# Tuning a nanobody against chloroplast translation initiation factor IF-1

The nanobody covered a patch of β-strands on chloroplastic translation initiation factor IF-1 from Ulvophyceae, together with neighbouring loops and a short helix. This surface mixed hydrophobic side chains, positive charges and exposed backbone.

Target sequence: MKKKNNVNGIQLPGIIEECLSNGMFRVTFENGFKALVHISGKIRRYSIRILLEDNVIVELSPYDLSRGRILYRINKKL

Starting nanobody: EVQLVESGGGLVQPGRSLTLSCAASGFTSNSGFKGWYRQAPGKQRELVAAIIDGGTNYADSVKGRFTISRDNAKNSIYLQMNSLRPEDTALYYCARTLEIPPGEVLMVWGQGTQVTVSS

Structure prediction before any mutation:
């Protein structure tokens, strides 16, 4: 029986610096740190479009802090 | 309908402590990002401390001195600030995400509470 590792990563707000291919993005965080991220299943399921300069919430991998996934797009208040 | 109200700011001498509080109302869930930001005059707003299920995160400049905590029964988060320094002087804001399905959040902000560290 294979034991799953369910360690949650750190969630941080960041800004989309570059849109890459295949649903991948480069995100810049407040202190200049950058990560490569992909969209989460929720973002894909609800067809949320992620664009350059969008504000997002990213969950960074606890095993590689330079990689993560976009959990939410931060909506600007209208 | 949703609201965040900060309190606990003030004028203190270097080396002293303050506790900031942020009371939330109108939120239907305790999940999501919760954090404290600060903005000094002429500077950009910066994240100071964040709390979410599974962990906390701190700016390097405050690690070991500041502690974020929460009390879900009171719908509140707190920032314990020890060993305060003049460079900690800023307007401190509480921020919290409100999920607006599907797949998006609003960042809700409080009005801010001023912390001034000066002799």
């Amino acid at each position: 029986m294979k034991k799953k590792n369910n360690v949650n990563g750190i969630q941080l707000p960041g800004i989309i610096e570059e849109c890459l291919s295949n649903g991948m993005f480069r995100v810049t965080f407040e202190n200049g740190f950058k990560a490569l991220v992909h969209i989460s299943g929720k973002i894909r399921r609800y067809s949320i479009r992620i664009l350059l300069e969008d504000n997002v919430i990213v969950e960074l991998s606890p095993y590689d802090l330079s990689r993560g996934r976009i959990l939410y797009r931060i909506n600007k208040k209208l | 309908e949703v609201q965040l109200v900060e309190s606990g700011g003030g004028l203190v001498q270097p080396g002293r402590s303050l506790t900031l509080s942020c009371a939330a109302s109108g939120f239907t869930s305790n999940s999501g990002f919760k954090g404290w930001y600060r903005q000094a005059p002429g500077k950009q707003r910066e994240l100071v401390a964040a709390i979410i299920d599974g962990g906390t995160n701190y700016a390097d400049s405050v690690k070991g001195r500041f502690t974020i905590s929460r009390d879900n029964a009171k719908n509140s988060i707190y920032l314990q600030m020890n060993s305060l320094r003049p460079e900690d002087t800023a307007l401190y804001y509480c921020a919290r995400t409100l999920e607006i399905p599907p797949g998006e959040v609003l960042m809700v902000w409080g009005q801010g509470t001023q912390v001034t560290v000066s002799s």

In the starting model, the binder's CDR1 and CDR2 lay against target residues I10 to P13. Its CDR3 ran along target Y72 to N75, pairing backbone to backbone, and reached target K42 and Y46 on the helix.

All structures and changes in binding described here were computed rather than measured. Each trial made substitutions in the best design so far, called the reference, and a variant was carried forward only if it ranked higher.

## Trial 1: E104D

E104D seemed to diminish predicted affinity. Binder E104 had rested against target R73 and N75, forming a salt bridge with the arginine. Aspartate keeps the charge but is one carbon shorter, so reach may have mattered, although the variant could not be placed reliably.

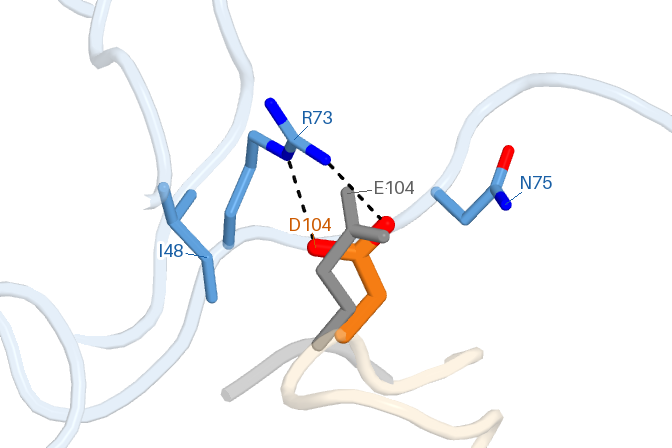
E104D is shown near target I48, R73 and N75, with the old side chain gray, the new one orange and target residues blue. Dashes in these pictures mark polar contacts in a single prediction; a bond that most other predictions lack is treated as absent in the text.

## Trial 2: T97V

Given T97V, the variant was expected to fall short of the reference in binding. Binder T97, in CDR3, had touched target I57. Valine has a similar shape but lacks the hydroxyl, which suggests a role for that group, though the uncertain model did not reveal one.

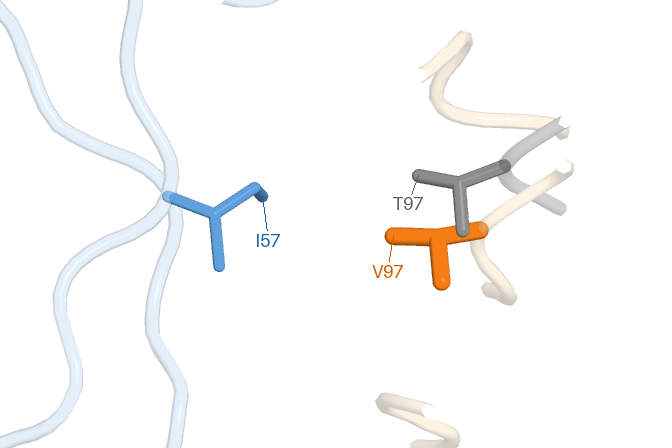
T97V is shown beside target I57.

## Trial 3: F33Y+G103I

Where F33Y+G103I was made, modelled affinity slipped. Binder F33 in CDR1 had covered target P13, while G103 in CDR3 shared a backbone hydrogen bond with target R73. Both residues grew, but no dependable pose emerged, and neither could be blamed alone.

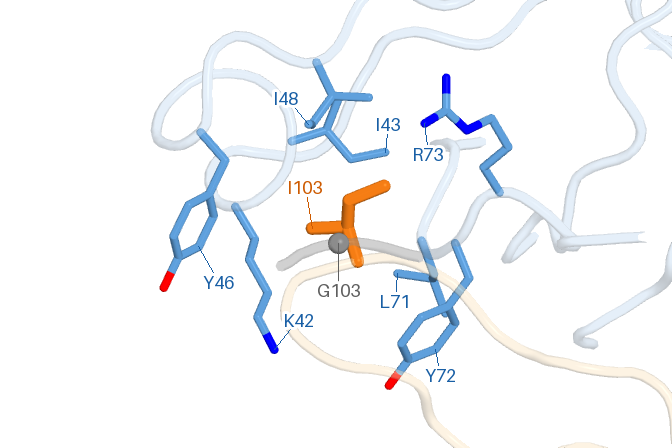
G103I is shown among target K42, Y46, I48 and R73.

## Trial 4: G103H

G103H was predicted to leave the binder less able to bind IF-1. Histidine could in principle retain the backbone bond to target R73, but it adds a polar ring and restricts the loop. The model was too uncertain to show whether either mattered.

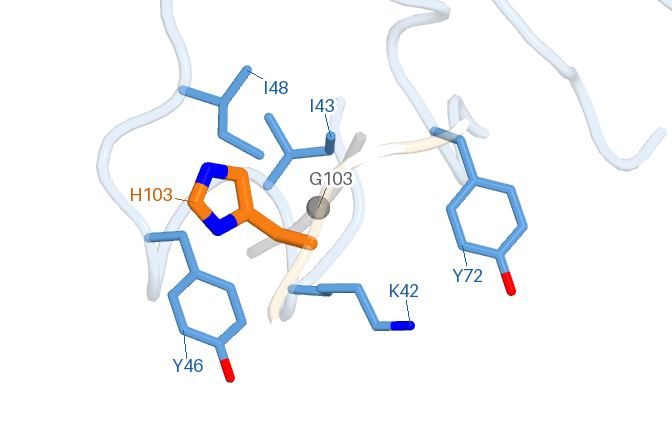
G103H is shown near target K42, I43, Y46 and I48.

## Trial 5: E99D+G103Y

Following E99D+G103Y, the binder was computed to bind more weakly. Its E99 had formed a salt bridge with target K42 and leaned on target Y72. A shorter acid might have strained that pairing, but the ring added at 103 and an unreliable pose left the cause open.

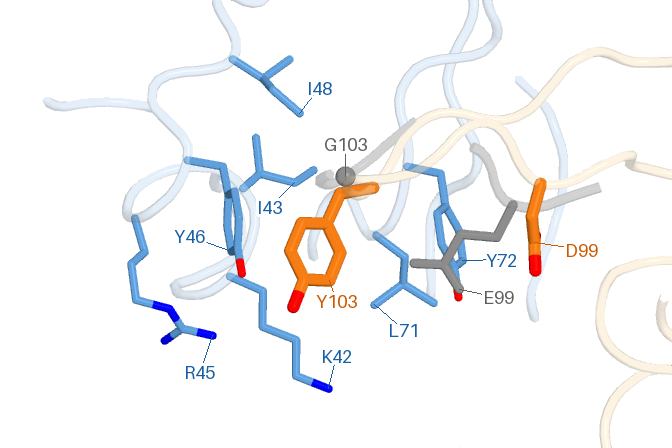
E99D+G103Y is shown with target K42, Y46, I48 and Y72.

## Trial 6: I52L+I100P

I52L+I100P appeared to diminish predicted affinity sharply. Binder I52 had contacted target Q11, and binder I100 had contacted target N75. Leucine branches differently and proline constrains the backbone, so either could have disturbed the fit. No trustworthy complex was obtained.

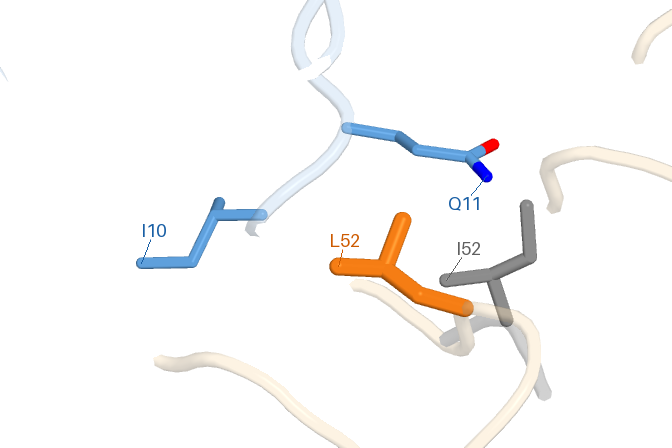
I52L is shown beside target I10 and Q11.

## Trial 7: T97L+G103K

Given T97L+G103K, the variant was expected to fall far short of the reference in binding. Leucine added bulk where threonine had met target I57, and lysine brought positive charge near target K42 and R45. Crowding and repulsion were both plausible, but the binder's placement was uncertain.

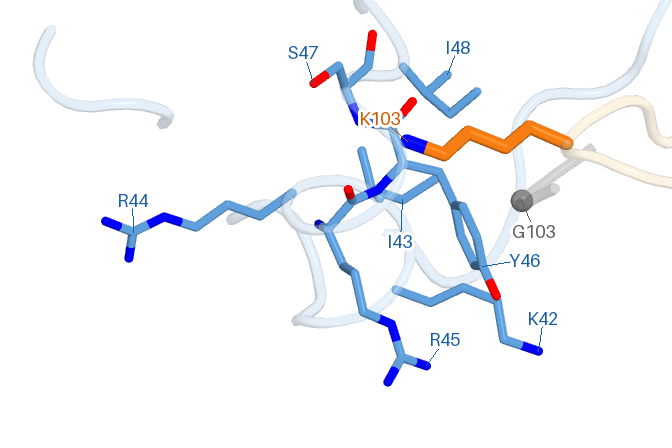
G103K, laid onto the earlier design's pose, is shown near target K42, R44, R45 and Y46.

## Trial 8: I52N

Where I52N was made, predicted affinity climbed steeply. Isoleucine at this CDR2 position had simply rested on target Q11. Asparagine touched both I10 and Q11 of the target and hydrogen-bonded to the backbone of its G9. Binder F33 also gained a backbone hydrogen bond to target Q11, while binder N57 lost contact with target I10.

Exposed backbone offers polar groups that a hydrocarbon cannot satisfy, which probably explains why a small amide suited this spot. The variant became the reference.

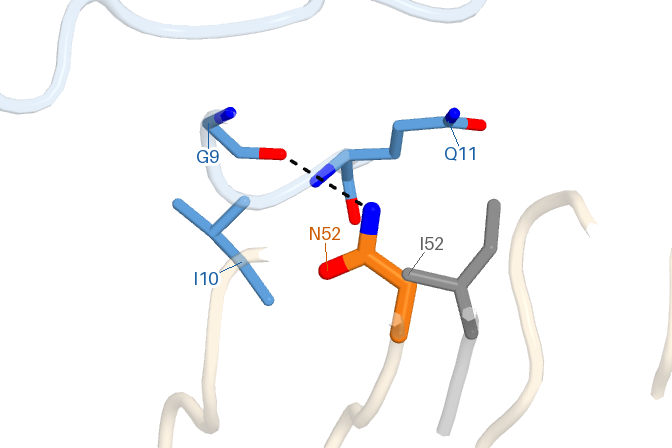
I52N is shown with target G9, I10 and Q11.

## Trial 9: T56Y+V105E

T56Y+V105E was predicted to leave the binder much less able to bind. Binder T56 had only grazed target I10, whereas V105 lay against target Y72 and I74 and paired with the backbone of target R73 and N75. Burying a charge there may have been costly, but the substitutions were not separated and the pose was doubtful.

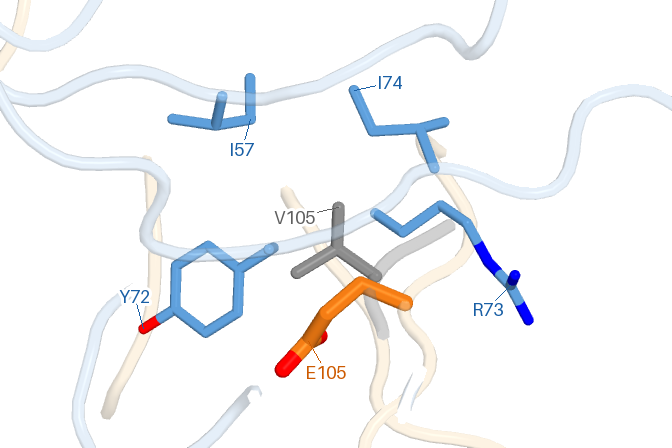
V105E is shown among target I57, Y72, R73 and I74.

## Trial 10: G103Y

Following G103Y, the binder was expected to bind more weakly. Tyrosine kept the backbone bond to target R73 and added contacts with target K42, I43, Y46 and I48. However, binder E99 lost its salt bridge to target K42. The extra packing apparently did not repay the cost of accommodating the ring.

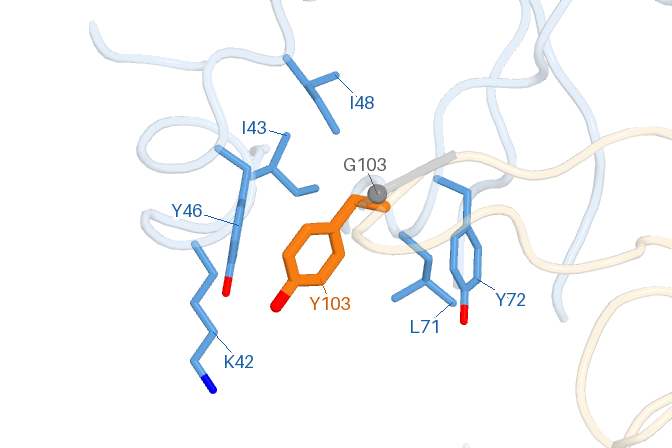
G103Y is shown beside target K42, I43, Y46 and I48.

## Trial 11: N57T+V105L

N57T+V105L seemed to reduce computed affinity greatly. Binder N57 had touched target L12, and binder V105 had touched target Y72 and I74. Both substitutions broadly kept polarity while changing shape, hinting at a poorer fit, though no convincing pose showed where.

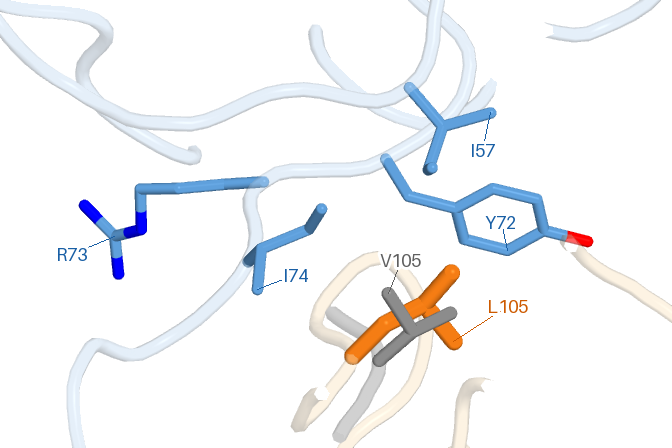
V105L is shown near target I57, Y72, R73 and I74.

## Trial 12: N52L+E99I

Given N52L+E99I, binding was expected to fall well below that of the reference. These hydrocarbon side chains could not reproduce the hydrogen bonds to target G9 and Y72 or the salt bridge to target K42. That loss was a likely cause, although the modelled complex was unreliable.

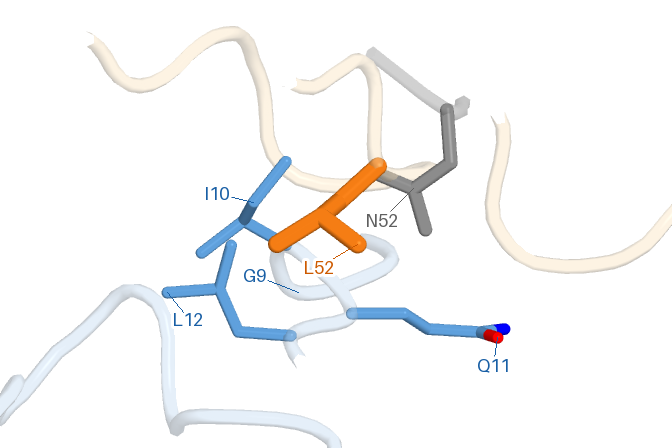
N52L, laid onto the earlier design's pose, is shown with target G9, I10, Q11 and L12.

## Trial 13: E104W

Where E104W was made, modelled affinity dropped steeply. Tryptophan gave up the salt bridge to target R73 and settled against target N75 and L78. Binder G103 and V105 both lost their backbone bonds to target R73, and new packing elsewhere did not compensate. The glutamate may therefore have helped align CDR3 with the target strand.

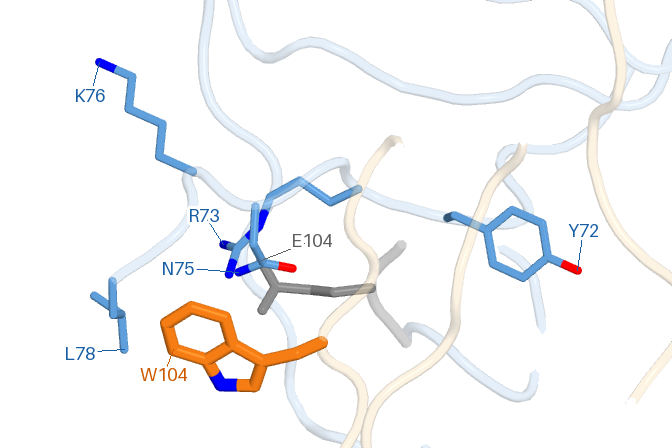
E104W is shown near target R73, N75 and L78.

## Trial 14: G55A+L106I

G55A+L106I was predicted to leave the binder better able to bind. In CDR2, alanine packed against target I10, which glycine had scarcely reached, and binder N57 regained its contact there. In CDR3, position 106 moved from target N75 to the nonpolar target L78. Better hydrophobic matching at either site could explain the gain, and both substitutions entered the reference.

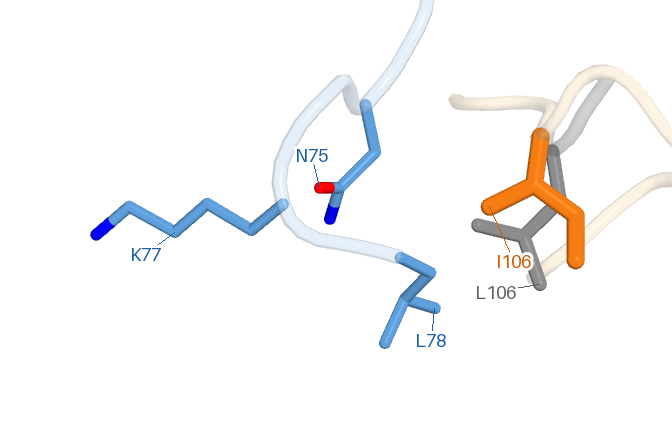
L106I is shown with target N75, K77 and L78.

## Trial 15: F33P+A55S

Following F33P+A55S, the binder was computed to bind more weakly. Proline met target Q11 and I57 in place of phenylalanine's contact with target P13. Serine stayed against target I10 and added a hydrogen bond to the backbone of target N8, while binder I100 left target N75. Losing the aromatic ring may have outweighed the new bond, but neither substitution was tested alone.

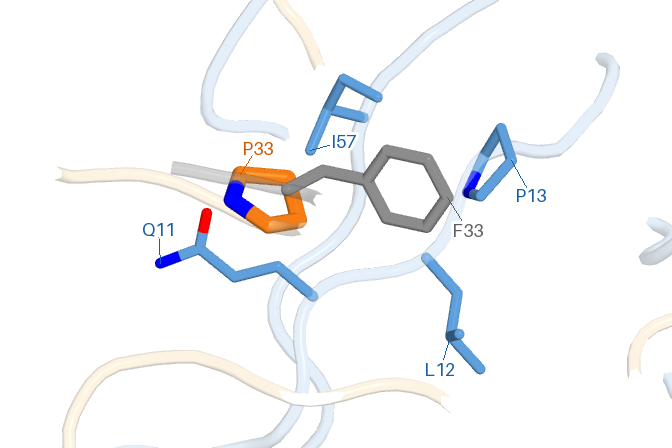
F33P is shown among target Q11, L12, P13 and I57.

## Trial 16: P101A+G103W

P101A+G103W seemed to enhance predicted affinity. Tryptophan kept the backbone bond to target R73 and lay against target Y46 and I48. Alanine just brushed target Y72, whereas proline had made no lasting contact. Binder P102 gained packing and a backbone hydrogen bond with target K42, while E99 lost its salt bridge and E104 its packing against target R73.

Tyrosine at 103 had also cost that salt bridge, yet ranked lower. Tryptophan may have fitted better, or removing P101 may have let the loop adjust. Both substitutions were carried forward.

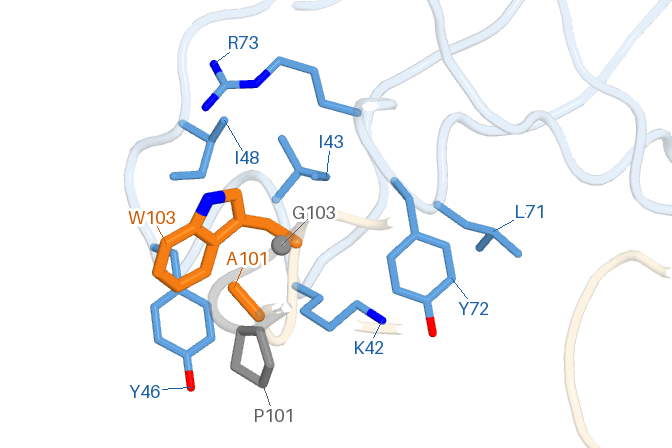
P101A+G103W is shown with target K42, Y46, I48, Y72 and R73.

## Trial 17: N52W+E104N

Given N52W+E104N, the variant was expected to bind far less well than the reference. Binder N52 had been hydrogen-bonding to the backbone of target G9 and Q11, and binder E104 had paired with target R73. A bulky ring and a neutral amide probably disrupted these interactions, though no reliable pose confirmed it.

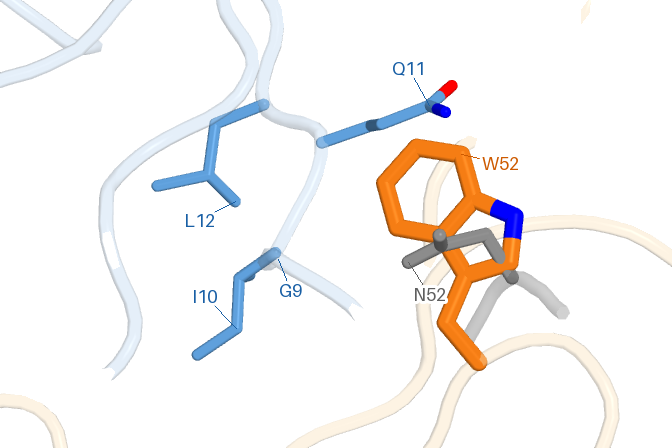
N52W is shown beside target G9, I10, Q11 and L12.

## Trial 18: T56L+V105L

Where T56L+V105L was made, computed affinity fell sharply. Binder position 56 still only skimmed target I10. L105 kept its backbone bonds and its contact with target Y72 but lost target I74, while binder T97 and P102 stopped packing against target I57 and K42, respectively. These changes pointed toward position 105 without isolating it.

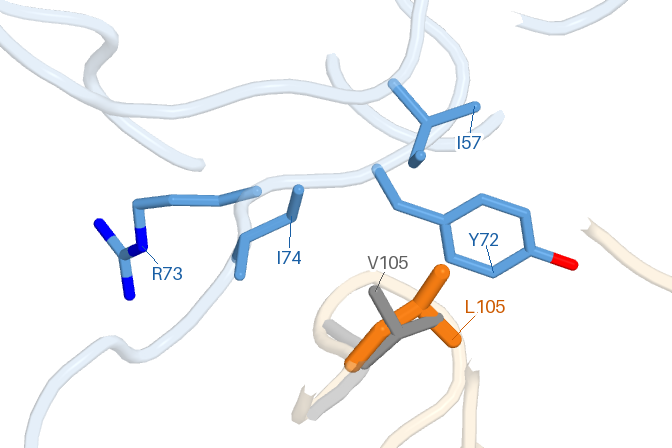
V105L is shown with target I57, Y72, R73 and I74.

## Trial 19: V105N

V105N was predicted to leave the binder far less able to bind. Like leucine, asparagine retained the backbone pairing but lost target I74. Binder E99 also stopped packing against target Y72, and binder P102 let go of target K42. Backbone bonds alone thus appeared insufficient without valine's compact, hydrophobic side chain.

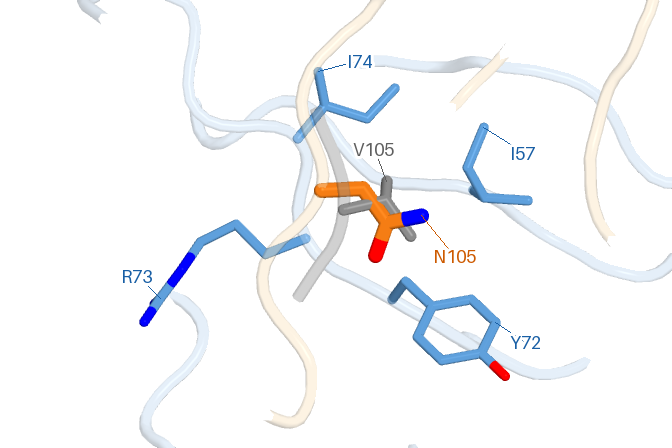
V105N is shown among target I57, Y72, R73 and I74.

## What this target wants from a binder

The best design carried I52N+G55A+P101A+G103W+L106I. It had a confidently modelled interface and was predicted to bind far better than the starting nanobody.

Final sequence: EVQLVESGGGLVQPGRSLTLSCAASGFTSNSGFKGWYRQAPGKQRELVAAINDGATNYADSVKGRFTISRDNAKNSIYLQMNSLRPEDTALYYCARTLEIAPWEVIMVWGQGTQVTVSS

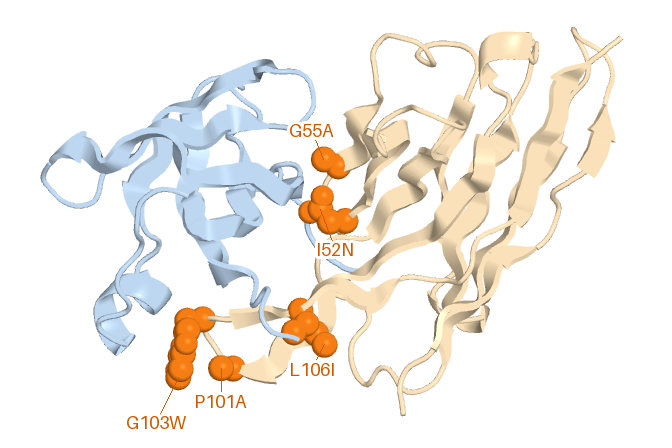
The final complex is shown with the target pale blue, the binder pale orange and side chains that differ from the start as orange spheres.

Along target G9 to P13, the predictions favored a small hydrogen-bonding side chain at binder position 52, where asparagine gave the only gain traceable to a single substitution. Around it, binder F33 covered target P13, and binder A55 and N57 met target I10.

In CDR3, they favored backbone pairing with target R73 and N75, supported by a long acidic side chain at 104 and a compact valine at 105 against target Y72 and I74. Threonine was preferred at 97. Binder W103 suited target Y46 and I48 when accompanied by A101, and binder I106 reached target L78, though its benefit was seen only together with A55.

The predictions argued against hydrophobic residues at binder position 52, a shorter or uncharged residue at 104, polar or larger residues at 105, and histidine or tyrosine introduced alone at 103. Above all, they favored keeping the bonds to the target's backbone and the close hydrophobic fit beside them.